# Shaping a nanobody against a GIY-YIG nuclease

The target is a GIY-YIG nuclease family protein from Idiomarina sp. 29L, possibly one domain of it: MSWFVYILKCSDNTYYTGVTKDLKRRVEEHNGDDKKAAKYTKSRRPVCLFWSEPHESRSSACQREAAIKRMRRTEKVELASGV

The starting binder is a 118-residue nanobody: QVQLVESGGGLVQAGGSLRLSCAASGSSLSFYSFGWYRQAPGKQRDFLAVIASQGVTDYADSVKGRFTISRDNAKNTAYLQMNSLKVEDTAVYYCAAKRLGTRAPSYWGQGTQVTVSS

This is the structural model for those sequences.
Amino acid sequence: MSWFVYILKCSDNTYYTGVTKDLKRRVEEHNGDDKKAAKYTKSRRPVCLFWSEPHESRSSACQREAAIKRMRRTEKVELASGV
Amino acid sequence: QVQLVESGGGLVQAGGSLRLSCAASGSSLSFYSFGWYRQAPGKQRDFLAVIASQGVTDYADSVKGRFTISRDNAKNTAYLQMNSLKVEDTAVYYCAAKRLGTRAPSYWGQGTQVTVSS
Repeated sequence: MSWFVYILKCSDNTYYTGVTKDLKRRVEEHNGDDKKAAKYTKSRRPVCLFWSEPHESRSSACQREAAIKRMRRTEKVELASGV
Repeated sequence: QVQLVESGGGLVQAGGSLRLSCAASGSSLSFYSFGWYRQAPGKQRDFLAVIASQGVTDYADSVKGRFTISRDNAKNTAYLQMNSLKVEDTAVYYCAAKRLGTRAPSYWGQGTQVTVSS
């Protein structure tokens, strides 16, 4: 079972980065589950999947997540567009 | 191997509209994001717009509200609708495609010239 690092685009046009084993479930939780959603995304619904990357391990996904969280907005956008 | 060919560029008067196309061949692009970029002479290439494989878009501030990116996966084609064109939009326009969720190199088209006259 793969891990995923992912980026959501929020309704205020900001980005949220996370890790999960199930992209569809996690996006649904962010949009509809007040207890399981992150505070950041709950206040910025709806959120949409913008980018994802599969990883073989949780450790690899978490390292990538941390690196992406340090990126500027333009770097995150270009990650998805392929610059 | 993916090859991208831009079309739809040309000469247009300020205030006018153009629609650029980016036709892909060699592979289905349903797993790819598309981006549009432009480069004016003597300047660095500027990001304009991206559409993710799931259809989510983003834009550079300079074109937000005037340009719209879209895609038609059945035709393996991405589009850039450009409205309210300004002389400052004069450039060579490039499309790029990147497979979602990888670090693989992007594919680029050859570019199409857009010239906006006053």

The target site combines strand residues (F4, K9, Y15 and C48 to H55), helical residues (S60, R73 and V77 to S81) and the chain's last two residues, G82 and V83. Numbering is sequential along each chain and follows no antibody scheme. Every structure and binding outcome here is computed, and none has been measured.

## Round 1: S106G

S106G, in the binder's CDR3, brings a large predicted gain. The starting design has no reliable pose, whereas this one docks with G106 just grazing target G82. So faint a contact explains little, though losing the side chain may let the loop bend or approach more closely. This design becomes the current lead.

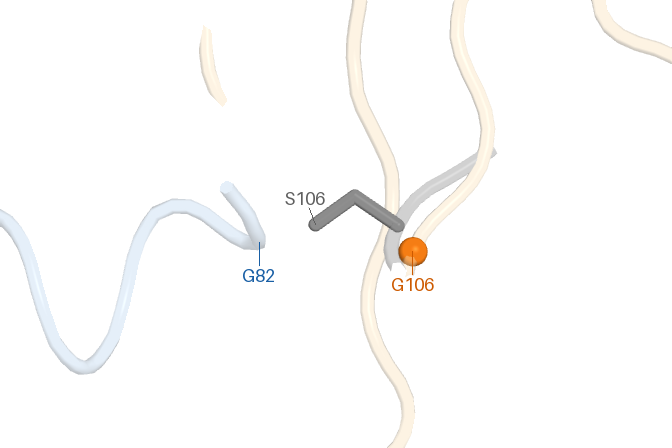
S106G near target G82, with the old binder overlaid on the new pose; close-ups show the old side chain gray, the new one orange and target residues blue. The close-ups each come from a single predicted structure, whose polar contacts are dashed; the text follows the consensus of the predictions, so the two can differ.

## Round 2: D58L

Computed binding goes down sharply with D58L in CDR2. The aspartate forms a salt bridge with target R73, hydrogen-bonds to Y15 and rests against V77. Leucine can make neither polar interaction, which probably explains why no dependable pose remains. The current lead keeps D58.

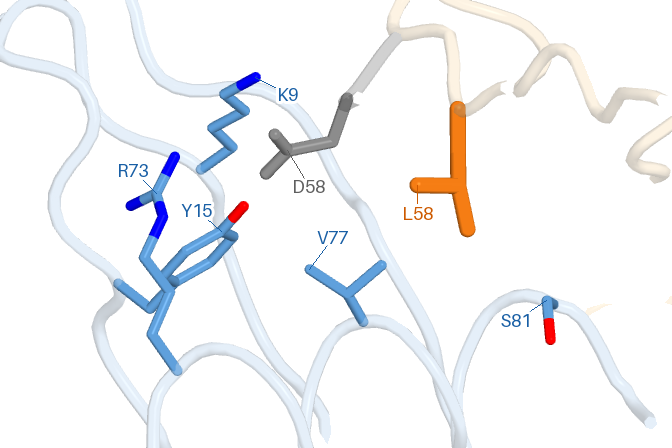
D58L with target K9, Y15, R73, V77 and S81.

## Round 3: A96G

A96G, at the base of CDR3, underperforms in silico and is dropped. Alanine lightly brushes target S81 and V83, while glycine holds no steady contact. The methyl group may fill a small space or steady the loop's base.

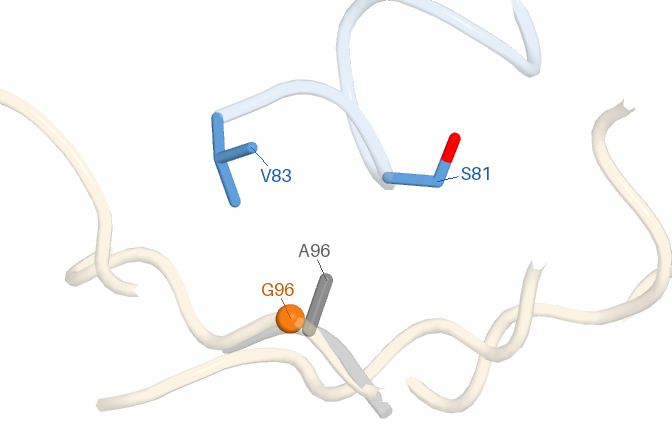
A96G beside target S81 and V83.

## Round 4: S33N

The CDR1 swap S33N is predicted to be highly advantageous. Serine hydrogen-bonds to the backbone of target A80. The longer asparagine amide also reaches the backbone of target F50, apparently bridging helix and strand. Elsewhere, the binder's Y59 backbone bonds to target R73, its L100 meets target L49 and its W108 meets target G82, although its V50 leaves target A80. The current lead now carries S106G and S33N.

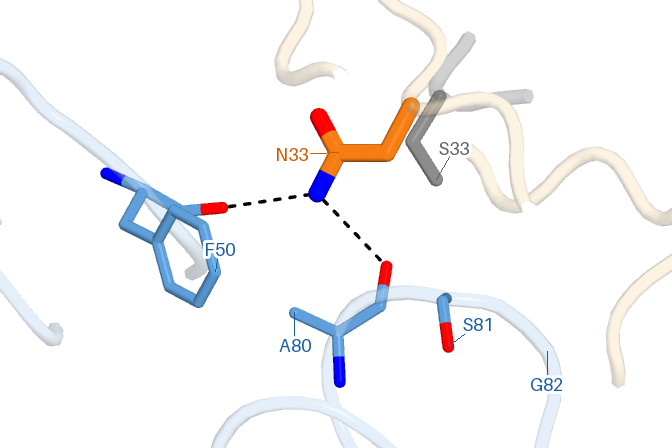
S33N among target F50, A80, S81 and G82.

## Round 5: A52T

A large predicted loss follows A52T in CDR2. Both side chains lie against target F50, but with threonine, binder N33 loses its bond to that residue's backbone. The contacts from binder Y59 to target R73 and binder L100 to target L49 also vanish. The branched side chain seems to crowd a close fit, so A52 stays.

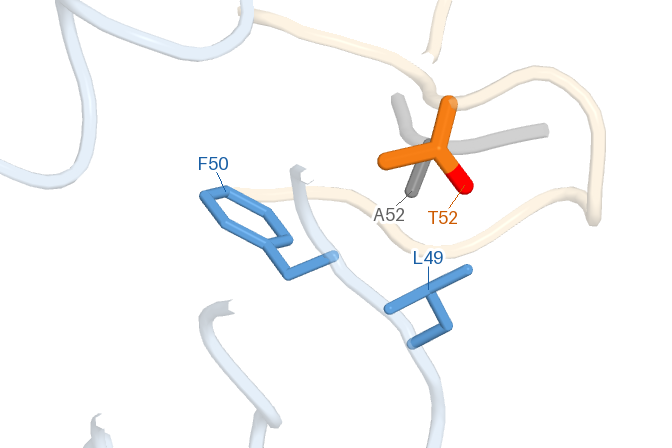
A52T next to target L49 and F50.

## Round 6: Q54T

Q54T, also in CDR2, is predicted to be tolerated, with no clear change. Glutamine only skims target C48 and L49, whereas threonine presses against L49 and hydrogen-bonds to its backbone. Binder Y59 loses its bond to target R73, perhaps offsetting this. The swap is not carried forward.

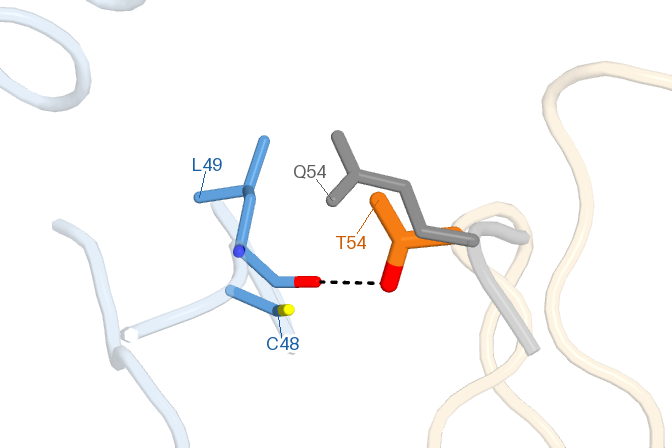
Q54T alongside target C48 and L49.

## Round 7: S53N

Computed binding holds about level with S53N in CDR2. Serine has no lasting target contact and asparagine only grazes target L49, while binder A52 slips off target F50. The position appears peripheral, and the current lead is unchanged.

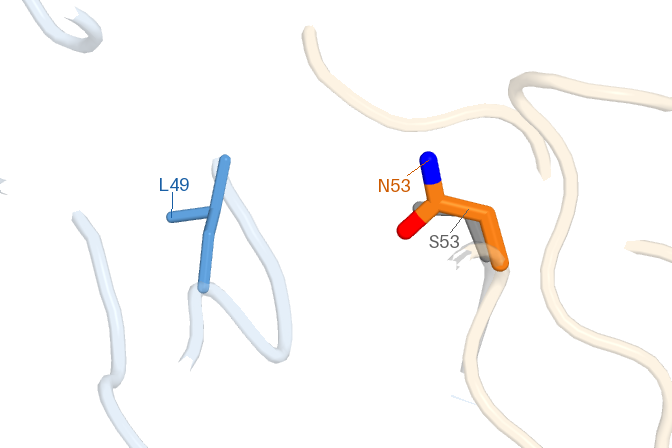
S53N near target L49.

## Round 8: L100F

In CDR3, L100F gives a predicted loss. Leucine sits against target L49 and W51, and phenylalanine extends this to F50 and S52. Binder K98 gains a bond to the target's L79 backbone, but binder A52 loses touch with target F50. The rigid ring may disturb neighbouring packing despite its broader reach. Leucine is retained.

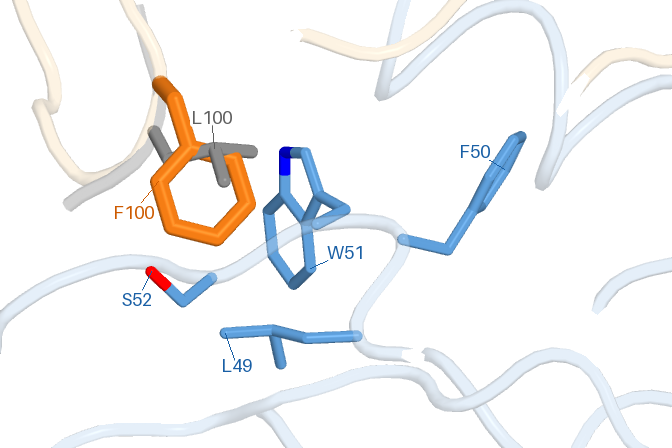
L100F against target L49, F50, W51 and S52.

## Round 9: V50F

The CDR2 swap V50F is predicted to be severely damaging. Valine nestles against target F50 and S81, where strand and helix meet. With phenylalanine the binder has no credible pose, suggesting that the ring cannot fit there. The current lead keeps valine.

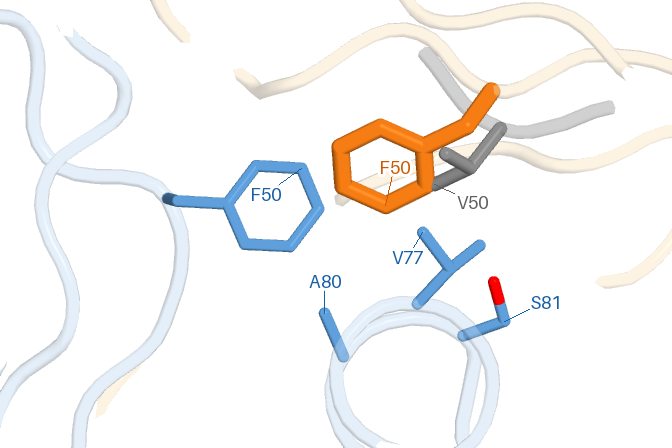
Binder swap V50F with target F50, V77, A80 and S81.

## Round 10: R103E

With R103E in CDR3, computed binding falls steeply. Arginine lies along target P54 and hydrogen-bonds to its backbone and to H55. Glutamate touches P54 and E53 but makes neither bond, and its charge may repel target E53. Binder Y59 and W108 also lose their respective contacts with target R73 and G82. The swap is discarded.

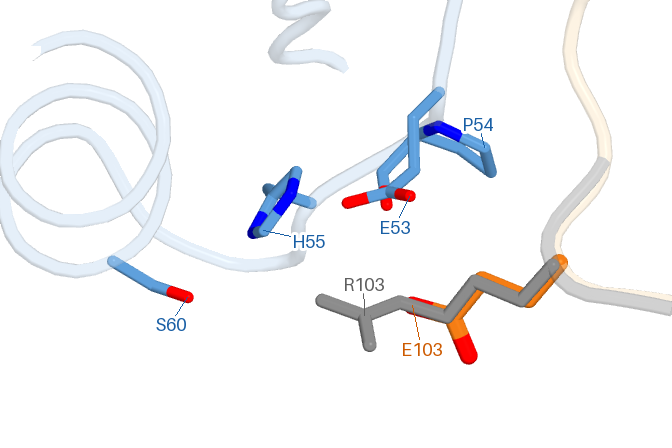
R103E with target E53, P54, H55 and S60.

## Round 11: N33G

N33G in CDR1 underperforms the current lead by a wide margin in silico. Glycine scarcely reaches target A80, and both of asparagine's bonds to the target backbone disappear. Binder Y59, L100 and G101 lose interactions too. Together with serine's single bond, this suggests that the amide's two-point grip helps seat the whole binder. N33 remains.

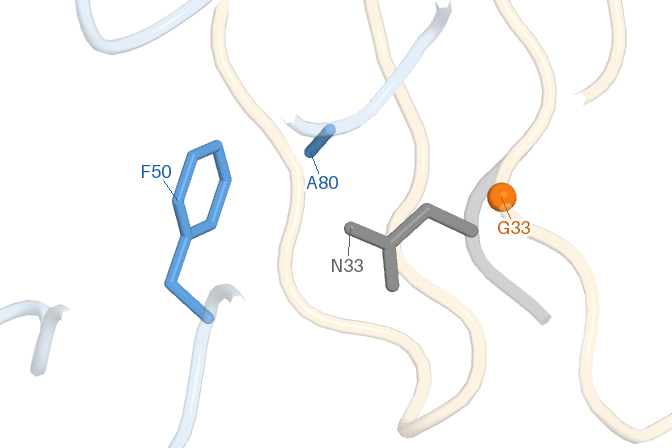
N33G near target F50 and A80.

## Round 12: G101N

The CDR3 swap G101N is neutral in silico. Glycine bonds to target S52 through its main chain, including a backbone-to-backbone hydrogen bond. Asparagine preserves this bonding and adds packing against target F4, while binder K98 reaches the target's L79 backbone. The additions bring no evident benefit, so the current lead keeps glycine.

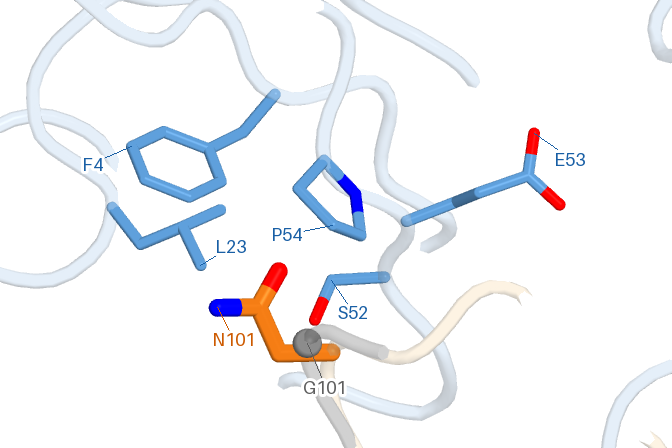
G101N with target F4, L23, S52, E53 and P54.

## Round 13: V56Y

Computed binding goes down with V56Y in CDR2. Tyrosine touches target K9 and C48, just as valine does. Farther away, binder Y37, D58 and Y59 lose contacts with target S81, V77 and R73, respectively. The larger ring may tilt the binder away from the helix, and it is not kept.

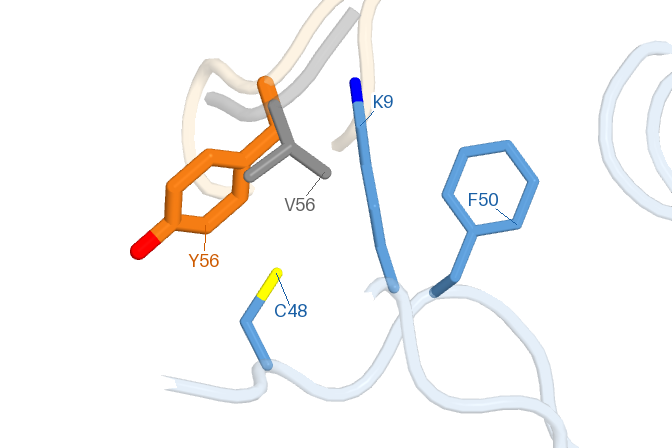
V56Y beside target K9, C48 and F50.

## Round 14: G101K

G101K in CDR3 produces a predicted loss. Lysine reaches target F4 and L23, and binder R103 gains a salt bridge with target E53. One bond to target S52 survives, but the backbone-to-backbone bond goes, as does binder W108's contact with target G82. Since the tolerated asparagine preserves both, their loss may matter more than the presence of a side chain. G101 stays.

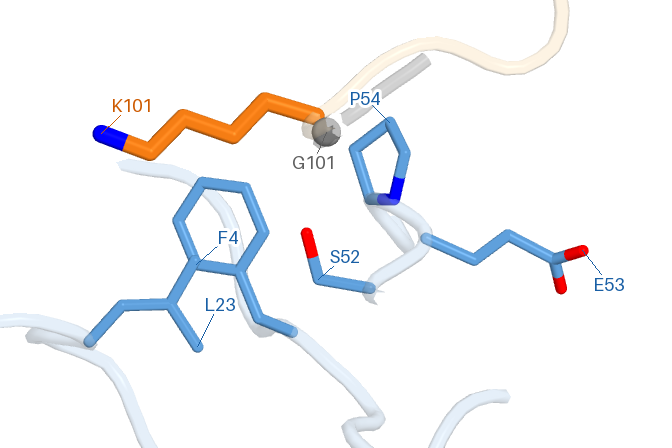
G101K with target F4, L23, S52, E53 and P54.

## Round 15: R103L

R103L in CDR3 is predicted to be damaging. Leucine packs against target E53 and P54 but cannot replace arginine's hydrogen bonds to P54 and H55, and binder W108 leaves target G82. Because leucine is uncharged, repulsion cannot be the whole story at this position. The current lead retains arginine.

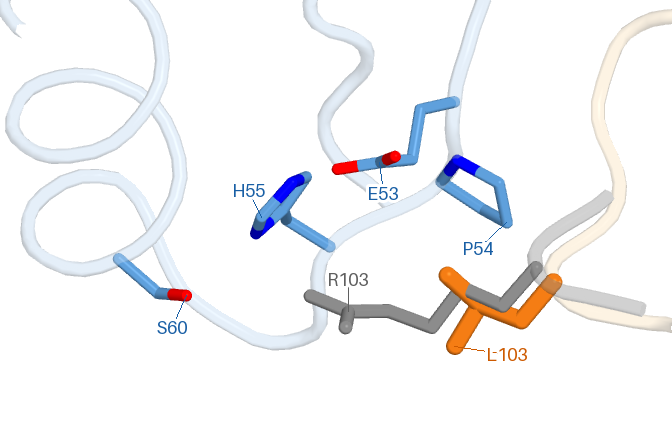
R103L with target E53, P54, H55 and S60.

## Round 16: R103G

The CDR3 swap R103G brings a large predicted loss and is set aside. Glycine makes only glancing contact with target P54, giving up arginine's hydrogen bonds and most of its packing. Binder Y59 and W108 again lose their contacts with target R73 and G82. All three replacements lack arginine's bonds, and leucine may suffer least because it keeps some packing without adding a negative charge.

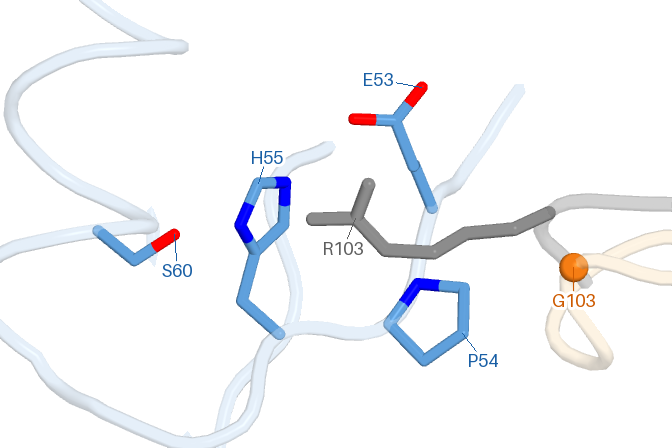
R103G with target E53, P54, H55 and S60.

## What this target wants from a binder

The best design carries S106G and S33N. It far outperforms the start in silico and has a confidently predicted interface: QVQLVESGGGLVQAGGSLRLSCAASGSSLSFYNFGWYRQAPGKQRDFLAVIASQGVTDYADSVKGRFTISRDNAKNTAYLQMNSLKVEDTAVYYCAAKRLGTRAPGYWGQGTQVTVSS

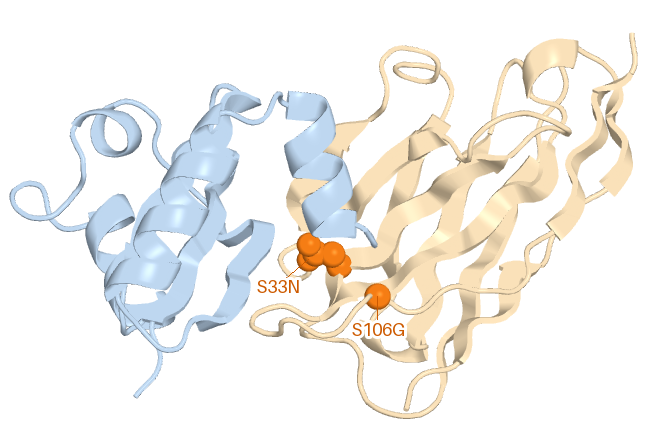
The final complex, with the target pale blue, the binder pale orange and the side chains that differ from the start as orange spheres.

The predictions favor three polar anchors on the binder. Asparagine at 33 links the backbones of target F50 and A80, aspartate at 58 engages target Y15 and R73, and arginine at 103 holds target P54 and H55. Around them, the models prefer compact nonpolar side chains: V50 and A52 against target F50, V56 against target K9 and C48, and L100 against target L49 and W51.

In CDR3, the predictions favor glycine over serine at 106 and alanine over glycine at 96. At 101, glycine or asparagine preserves the backbone pairing with target S52. Binder positions 53 and 54 tolerate the polar swaps tried. The framework also contributes, although no swap tests it: binder Y37 meets target S81, F47 meets V77 and E78, D61 pairs with R73, and W108 rests on G82.

The predictions argue against stripping an anchor of its hydrogen bonds, adding bulk at binder positions 50, 52, 56 or 100, and placing lysine at 101. On this surface, a side chain that touches more target residues does not necessarily improve computed binding.